# Changing an antibody Fv against a PEGA domain-containing protein

The starting design is an antibody Fv that sits mainly on two loops of a PEGA domain-containing protein from Gammaproteobacteria. Every structure and binding outcome here is computed, and nothing is measured.

Target: MAFITVRVSKPSNRLIYINGDYSRPAGNSSGSFTVPTGGQIFETLTGDRRLDYRKKFRVRPSDTQVTVELDRVDPPEPI

Starting design: VH: EVQLVESGGGLVQPGGSLRLSCAASGFTLNKGEMHWVRQAPGKGLEWVASIYAKDGDKSYADSVKGRFTISADTSKNTAYLQMNSLRAEDTAVYYCARFVYKLDGGLLSLRTSYWGQGTLVTVSS VL: DIQMTQSPSSLSASVGDRVTITCRASQSISNWLAWYQQKPGSAPSLLIYSASSLQSGVPSRFSGSRSGTDFTLTISSLQPEDFATYYCQQDDFKYPFTFGQGTKVEIK

The two are predicted to dock like this:
């Protein structure tokens, strides 16, 4: 199984949770992450544990390094 | 079905050693943390140690640092607690536990916990 | 380290009574507190997570609340199966994980 380096360009200085493993952050967005090929989910949480950034993306065996910008997750629409 | 089964408890003299095992089924140990929590007879719950099996990162309560070692064998889906230099105050039922966190409406929370039935360690002359 | 101070250590109550158990954190832990029930000879089971959210399958007579660092577990109408020991646990991802010392709820 190939492993690919991923970097996060946005948001800066945030702890990243990978693929639903919320027991620990994988590291800070200022660093890099080694992931297997295939589908990935990167997420950030606010200090009160609310999801605020997320990106679903694929990593291919032909990639050498992938840079990803996470998307801001909108709060539920008020009534 | 998630199951945790502890084994390895027994009677041991002060200064002795025991190794506890926690065999897991219904989930992959490499996907989170495992914890040891103990309960002295008639007393409350005390967290002892945790391991994040994916990278081997470990944490210990001050009362056991330097004496206990937590480990995991992901090929056997089993966590271990090596207990050395045992003292009378280590007498307890030892539980292994898993705390599961999930997003619910965008909020991360502890959504369930799994516990074994416990294994008794008695440290007595 | 975060200390969890639970009170009372025990109480006696009758079926149908309203029971209140309190837990105080030594530092702010936001809503990151769980309540467990433990019956003799069994491991603890989760009742309430995030201070006030009921675990699946837990009867609605159980409720939790928070005011600052003070947390309350309430049983609105005690049932025979509710005689047990209850523990709070801080869940703020800060080692060491700590539990309150427990509250034993006994038959009056």
């Amino acid at each position: 199984m190939a492993f690919i380096t991923v970097r996060v360009s946005k948001p800066s200085n945030r702890l990243i949770y990978i693929n639903g493993d919320y027991s620990r952050p994988a590291g800070n967005s200022s660093g890099s992450f080694t992931v297997p090929t295939g589908g990935q989910i990167f997420e950030t949480l606010t200090g009160d544990r609310r999801l605020d950034y997320r990106k679903k993306f694929r990593v291919r065996p032909s990639d050498t390094q992938v840079t990803v910008e996470l998307d801001r997750v909108d709060p539920p629409e008020p009534i | 079905e998630v199951q945790l089964v502890e084994s390895g408890g027994g009677l041991v003299q002060p200064g002795g050693s025991l190794r506890l095992s926690c065999a897991a089924s219904g989930f992959t140990l490499n996907k989170g943390e495992m914890h040891w929590v103990r309960q002295a007879p008639g007393k409350g719950l005390e967290w002892v140690a945790s391991i994040y099996a994916k990278d081997g990162d470990k944490s210990y309560a001050d009362s056991v640092k330097g004496r206990f070692t937590i480990s995991a064998d992901t090929s056997k889906n089993t966590a271990y607690l090596q207990m050395n230099s045992l003292r009378a105050e280590d007498t307890a039922v030892y539980y292994c536990a898993r705390f599961v966190y999930k997003l619910d409406g965008g909020l991360l929370s502890l959504r369930t916990s799994y516990w074994g039935q416990g294994t008794l360690v008695t440290v007595s002359s | 380290d975060i200390q969890m101070t639970q009170s009372p250590s025990s109480l006696s109550a009758s079926v149908g009574d309203r029971v209140t158990i309190t837990c105080r954190a030594s530092q702010s832990i936001s809503n990151w507190l769980a309540w467990y029930q433990q019956k003799p000879g069994s491991a603890p089971s989760l009742l309430i997570y995030s201070a006030s959210s009921l675990q699946s399958g837990v009867p609605s007579r159980f409720s939790g609340s928070r005011s600052g660092t003070d947390f309350t577990l309430t049983i609105s109408s005690l049932q025979p199966e509710d005689f047990a020991t209850y523990y709070c646990q801080q869940d703020d991802f800060k080692y060491p994980f700590t539990f309150g010392q427990g509250t034993k709820v006994e038959i009056k």

Binder residues are marked HC (heavy chain) or LC (light chain), and unmarked residues belong to the target. Numbering runs sequentially along each chain.

At one target loop, HC Tyr52 hydrogen-bonds to Asp21, while HC Glu33 and HC Asp57 form salt bridges with Arg24. At the other, CDR-H3 pairs its backbone with Arg49 and Leu51, and acidic and aromatic LC residues surround Arg49. This design is the first reference, the best so far, from which each new design is made.

## Design 1: HC p.Gly106Asp, HC p.Leu107Gly, LC p.Asp92Leu

HC Gly106 hydrogen-bonds to the Leu51 backbone, HC Leu107 rests against Arg49 and Arg50, and LC Asp92 pairs with Arg49. Replacing them is predicted to diminish binding sharply. No reliable pose emerges, perhaps because packing and a salt bridge go together.

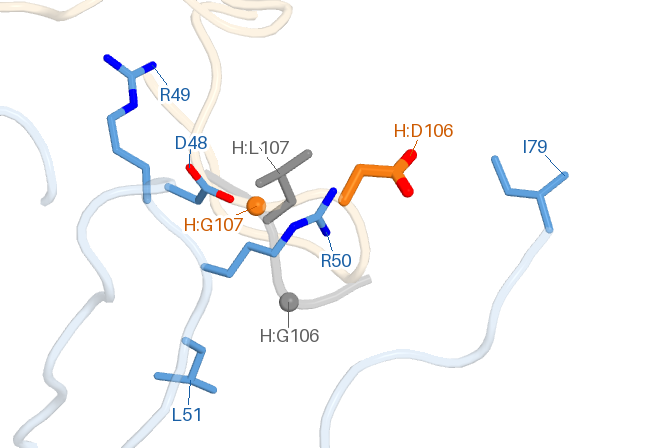
HC p.Leu107Gly and p.Gly106Asp near Arg49, Arg50 and Leu51, with old side chains gray, new ones orange and target residues blue. Throughout, dashed lines are the polar contacts of just the one model drawn; the text follows the consensus of the predictions, so the two can differ.

## Design 2: LC p.Trp32Lys, LC p.Asp91Pro

LC Trp32 lies against Asp48 and Arg49, and LC Asp91 holds Arg49 by a salt bridge and a backbone hydrogen bond. The modelled interaction gets weaker. Proline makes no lasting contact, and lysine puts a probably repulsive positive charge beside Arg49.

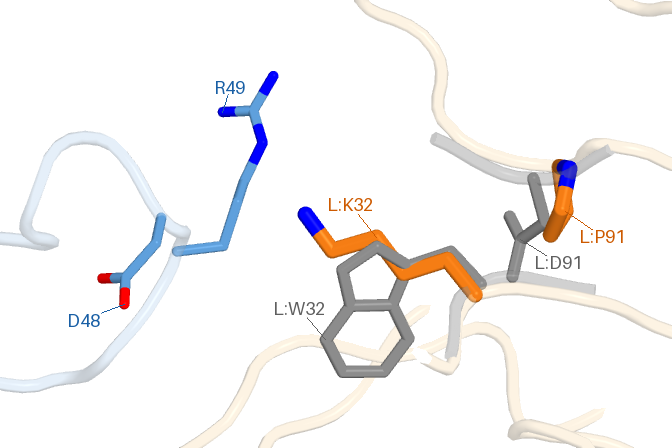
LC p.Trp32Lys and p.Asp91Pro near Asp48 and Arg49, with the old binder overlaid on the new pose.

## Design 3: HC p.Gly106Asp, LC p.Asp91Asn

HC Gly106 bonds to Leu51, and LC Asp91 pairs with Arg49. Predicted binding is about unchanged, so the reference stays. Both backbone hydrogen bonds survive, and a new salt bridge from HC Asp106 to Arg50 may offset the one lost at Arg49.

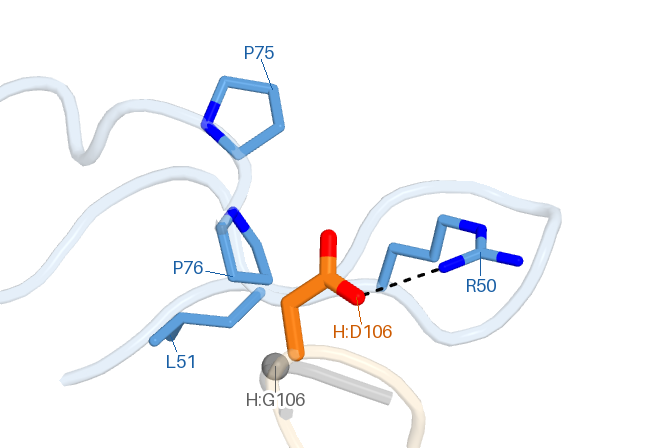
HC p.Gly106Asp beside Arg50, Leu51 and Pro76.

## Design 4: HC p.Tyr52Phe, HC p.Asp57Arg

HC Tyr52 hydrogen-bonds to Asp21, and HC Asp57 pairs with Arg24. These changes are expected to hurt badly. The pose becomes uncertain, plausibly because the tyrosine hydroxyl is gone and a positive charge replaces a partner of Arg24.

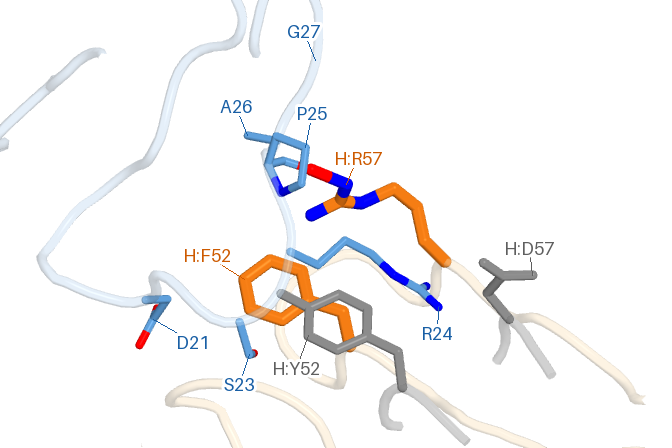
HC p.Tyr52Phe and p.Asp57Arg near Asp21, Ser23 and Arg24.

## Design 5: HC p.Gly32Ser, HC p.Leu108Glu, LC p.Asp91Glu

HC Gly32 grazes Asp21 and Ser23, HC Leu108 nestles among Tyr22, Leu45 and Arg49, and LC Asp91 pairs with Arg49. The modelled interaction gets much weaker, with no dependable pose. Placing glutamate on the leucine's largely nonpolar patch is a likely cost, though its effect is not isolated.

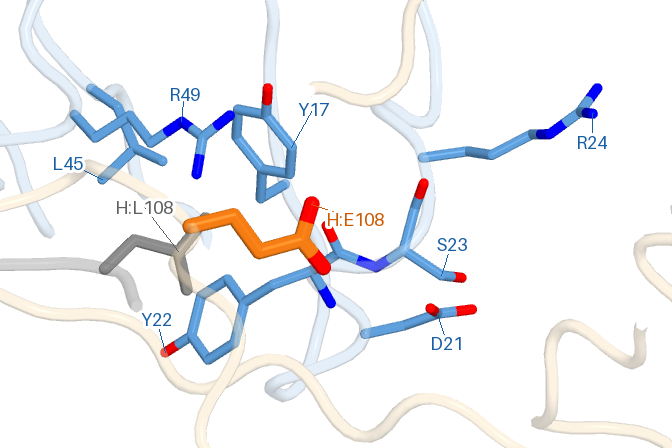
HC p.Leu108Glu overlaid on the reference pose, near Tyr22, Leu45 and Arg49.

## Design 6: HC p.Tyr52His, HC p.Gly106Ala, HC p.Leu108Thr

HC Tyr52 touches Asp21 and Arg24, HC Gly106 bonds to Leu51, and HC Leu108 covers Tyr22 and Leu45. This combination is predicted to diminish binding greatly. No trustworthy pose explains why, but smaller, more polar replacements for tyrosine and leucine may loosen both loops' contacts.

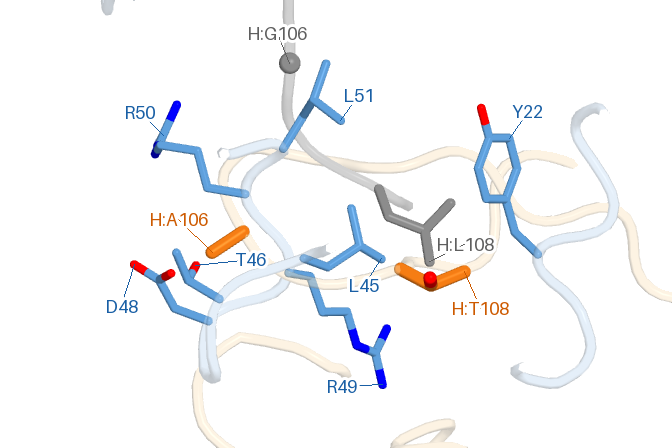
HC p.Leu108Thr and p.Gly106Ala overlaid on the reference pose, near Tyr22, Leu45 and Leu51.

## Design 7: HC p.Gly105Asp, HC p.Thr112Ile

HC Gly105 only brushes Arg50, and HC Thr112 has no consistent target contact. The pair is expected to help, and this design becomes the reference. HC Asp105 gains a backbone hydrogen bond with Arg50, and HC Leu108 another with Arg49, while HC Leu107's packing and LC Asp92's salt bridge to Arg49 disappear. CDR-H3 may settle more favorably, though the contacts reveal no role for isoleucine.

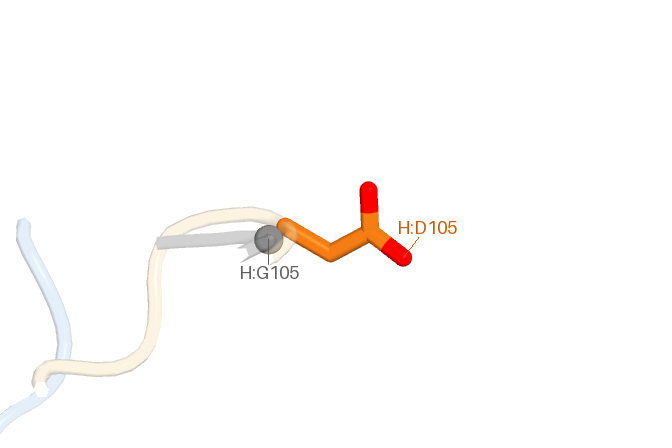
HC p.Gly105Asp, with no target residue near enough to draw.

## Design 8: HC p.Glu33Lys, LC p.Ser30Arg, LC p.Trp32Phe

HC Glu33 touches Ser23 and pairs with Arg24, LC Ser30 makes no lasting contact, and LC Trp32 leans on Arg49. The modelled interaction gets stronger, and all three changes carry forward.

LC Arg30 forms a salt bridge with Asp48 and hydrogen-bonds to the Gly47 backbone, while LC Phe32 covers Asp48 and Arg49. HC Lys33 lies against Arg24, which gains HC Asp55 as an acidic partner. The new arginine's reach plausibly contributes, but the credit cannot be divided.

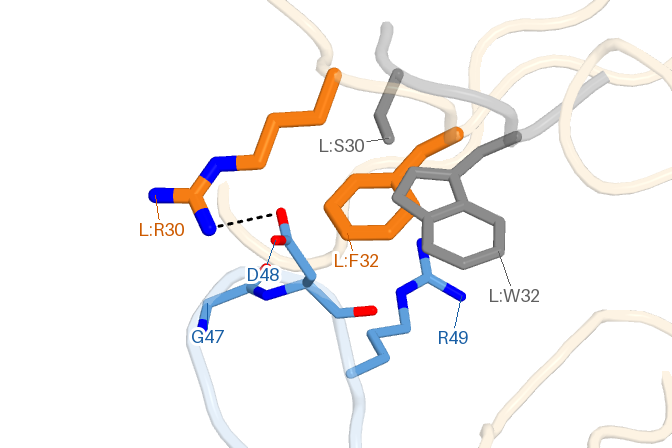
LC p.Trp32Phe and p.Ser30Arg beside Gly47, Asp48 and Arg49.

## Design 9: HC p.Tyr52Arg, HC p.Tyr101Gln

HC Tyr52 spans Asp21 and Arg24, while HC Tyr101 skims Tyr22 and Arg49. The changes are expected to hurt considerably. HC Arg52 forms a salt bridge with Asp21, but lost ring packing and repulsion from nearby Arg24 probably outweigh it. The glutamine's contacts remain faint.

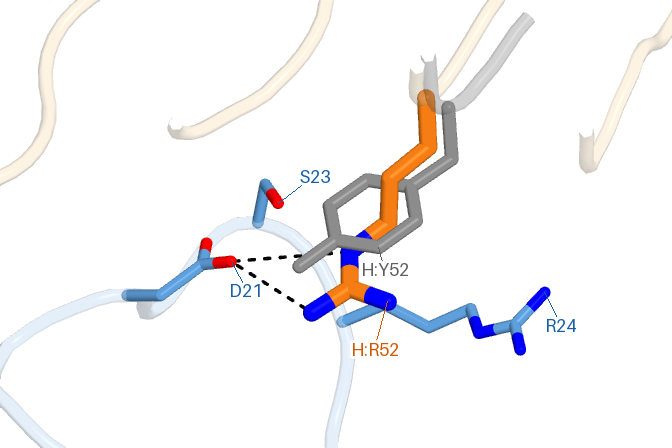
HC p.Tyr52Arg near Asp21, Ser23 and Arg24.

## Design 10: HC p.Gly106Tyr, HC p.Leu108Glu

HC Gly106 bonds to Leu51, and HC Leu108 sits among Tyr22, Leu45 and Arg49. Predicted binding diminishes steeply, and no convincing pose forms. As in design 5, charge on a nonpolar patch is suspect, and tyrosine's bulk may add strain.

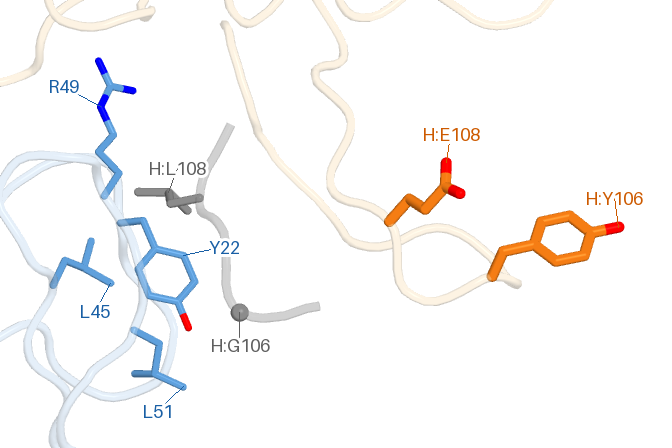
HC p.Leu108Glu and p.Gly106Tyr overlaid on the reference pose, near Tyr22, Leu45, Arg49 and Leu51.

## Design 11: HC p.Tyr52Phe, LC p.Phe93Ser

HC Tyr52 hydrogen-bonds to Asp21, and LC Phe93 rests on Arg49. Here the modelled interaction weakens. HC Phe52 keeps Arg24 but loses Asp21, and the serine makes no stable contact, suggesting that the hydroxyl, the LC ring or both matter.

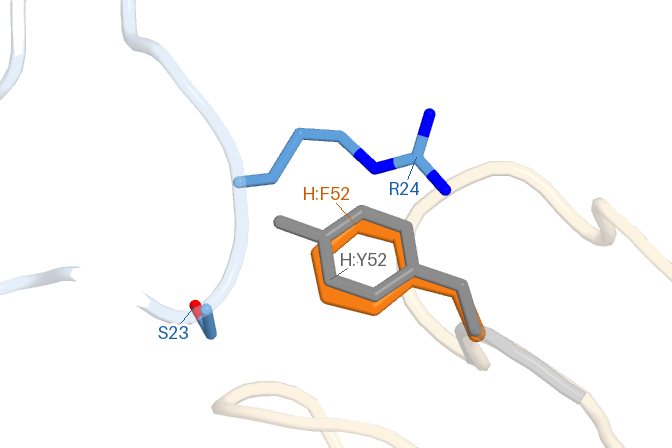
HC p.Tyr52Phe near Ser23 and Arg24, with the old binder overlaid on the new pose.

## Design 12: HC p.Asp55Asn, HC p.Asp57Asn, LC p.Phe93Leu

Both HC aspartates form salt bridges with Arg24, and LC Phe93 touches Arg49. Replacing them is expected to hurt severely. The pose is unresolved, possibly because asparagine keeps aspartate's shape without the charge that attracts Arg24. Losing the ring may also count.

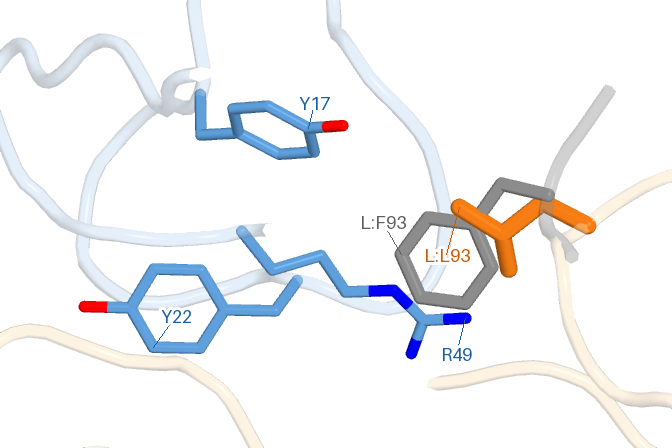
LC p.Phe93Leu overlaid on the reference pose, near Tyr17, Tyr22 and Arg49.

## Design 13: HC p.Tyr101Trp, HC p.Lys102Ile

HC Tyr101 lightly touches Tyr22 and Arg49, and HC Lys102 has no regular target partner. The changes are predicted to boost binding, making this the reference. Tryptophan adds only a glancing contact with Ser23 and isoleucine adds none, so the contacts leave the gain unexplained.

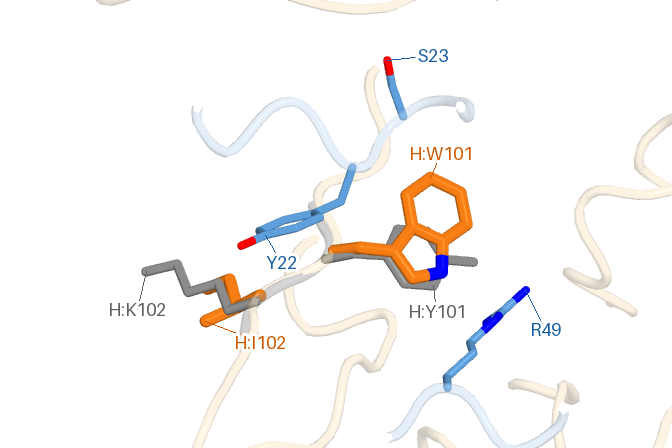
HC p.Tyr101Trp and p.Lys102Ile with Tyr22, Ser23 and Arg49.

## Design 14: LC p.Arg30Leu, LC p.Phe32Glu

LC Arg30 holds Gly47 and Asp48, and LC Phe32 covers Asp48 and Arg49. The modelled interaction becomes far weaker. Glutamate gains a salt bridge with Arg49, but leucine merely grazes Gly47. Losing the Gly47 hydrogen bond and both Asp48 contacts probably costs more than the bridge returns.

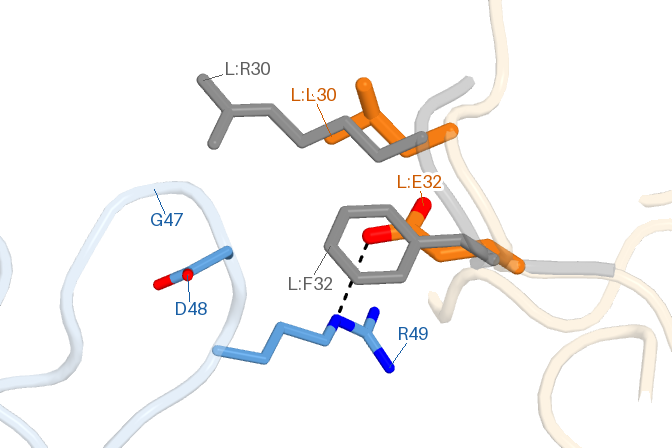
LC p.Phe32Glu and p.Arg30Leu beside Gly47, Asp48 and Arg49.

## Design 15: HC p.Lys33Asp, HC p.Gly106Gln

HC Lys33 lies along Arg24, and HC Gly106 bonds to Leu51. This pair is predicted to diminish binding markedly. Aspartate only brushes Ser23, whereas glutamine keeps the backbone bond, touches Leu51 and Pro76, and hydrogen-bonds to the Asp74 backbone. Lost lysine packing or glycine flexibility may outweigh these additions.

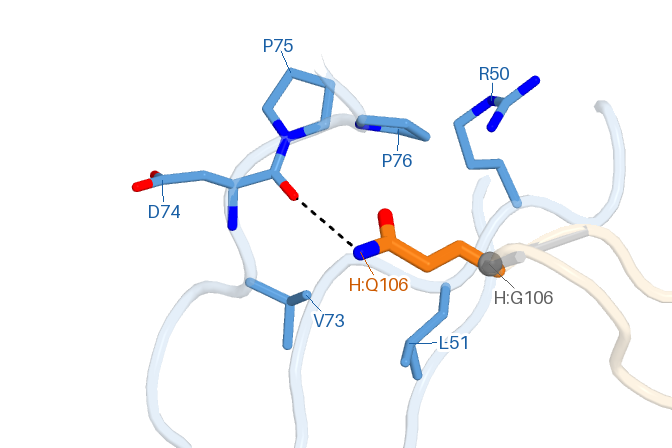
HC p.Gly106Gln near Leu51, Asp74 and Pro76.

## Design 16: HC p.Gly106Asp, LC p.Asp91Asn

The changes from design 3 return, with HC Gly106 still bonded to Leu51 and LC Asp91 paired with Arg49. Now they are expected to hurt greatly. The Arg49 salt bridge goes again, but none forms with Arg50, and HC Lys33 slips off Arg24. The missing compensation may explain why the same changes fare differently in this background.

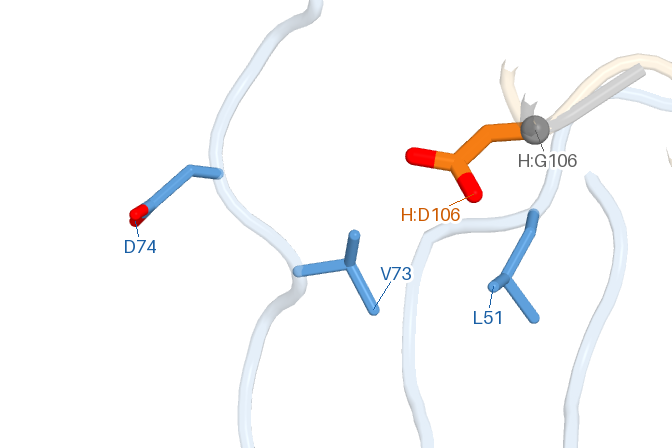
HC p.Gly106Asp near Leu51, Val73 and Asp74.

## The resulting design

Design 13 is the best overall, with much stronger predicted binding than the start and a confidently modelled interface. It combines the changes from designs 7, 8 and 13.

Final design: VH: EVQLVESGGGLVQPGGSLRLSCAASGFTLNKGKMHWVRQAPGKGLEWVASIYAKDGDKSYADSVKGRFTISADTSKNTAYLQMNSLRAEDTAVYYCARFVWILDDGLLSLRISYWGQGTLVTVSS VL: DIQMTQSPSSLSASVGDRVTITCRASQSIRNFLAWYQQKPGSAPSLLIYSASSLQSGVPSRFSGSRSGTDFTLTISSLQPEDFATYYCQQDDFKYPFTFGQGTKVEIK

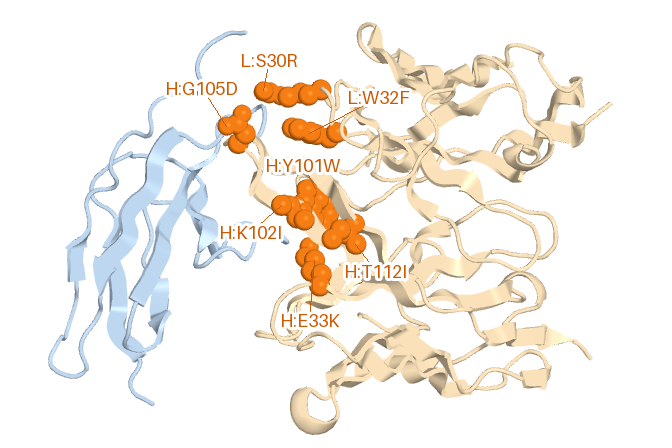
The whole complex, with the target pale blue, the binder pale orange and side chains that differ from the start as orange spheres.

## What this target wants

Around Asp21 and Arg24, the predictions favor tyrosine at HC 52, offering both ring and hydroxyl, and acids at HC 55 and 57. Across Tyr22, Leu45 and Leu51, they favor nonpolar packing, supplied by HC Leu108 and the unvaried HC Leu103. HC 106 and 108 provide backbone hydrogen bonds, with glycine the safest choice at HC 106. From Gly47 to Arg49, they favor arginine at LC 30, aromatic rings at LC 32 and 93, and aspartate at LC 91.

Because the changes come in groups, these preferences remain inferences. The predictions argue against polar side chains at HC 108, arginine at HC 52 or 57, lysine at LC 32, and giving up an aromatic contact just to gain a salt bridge.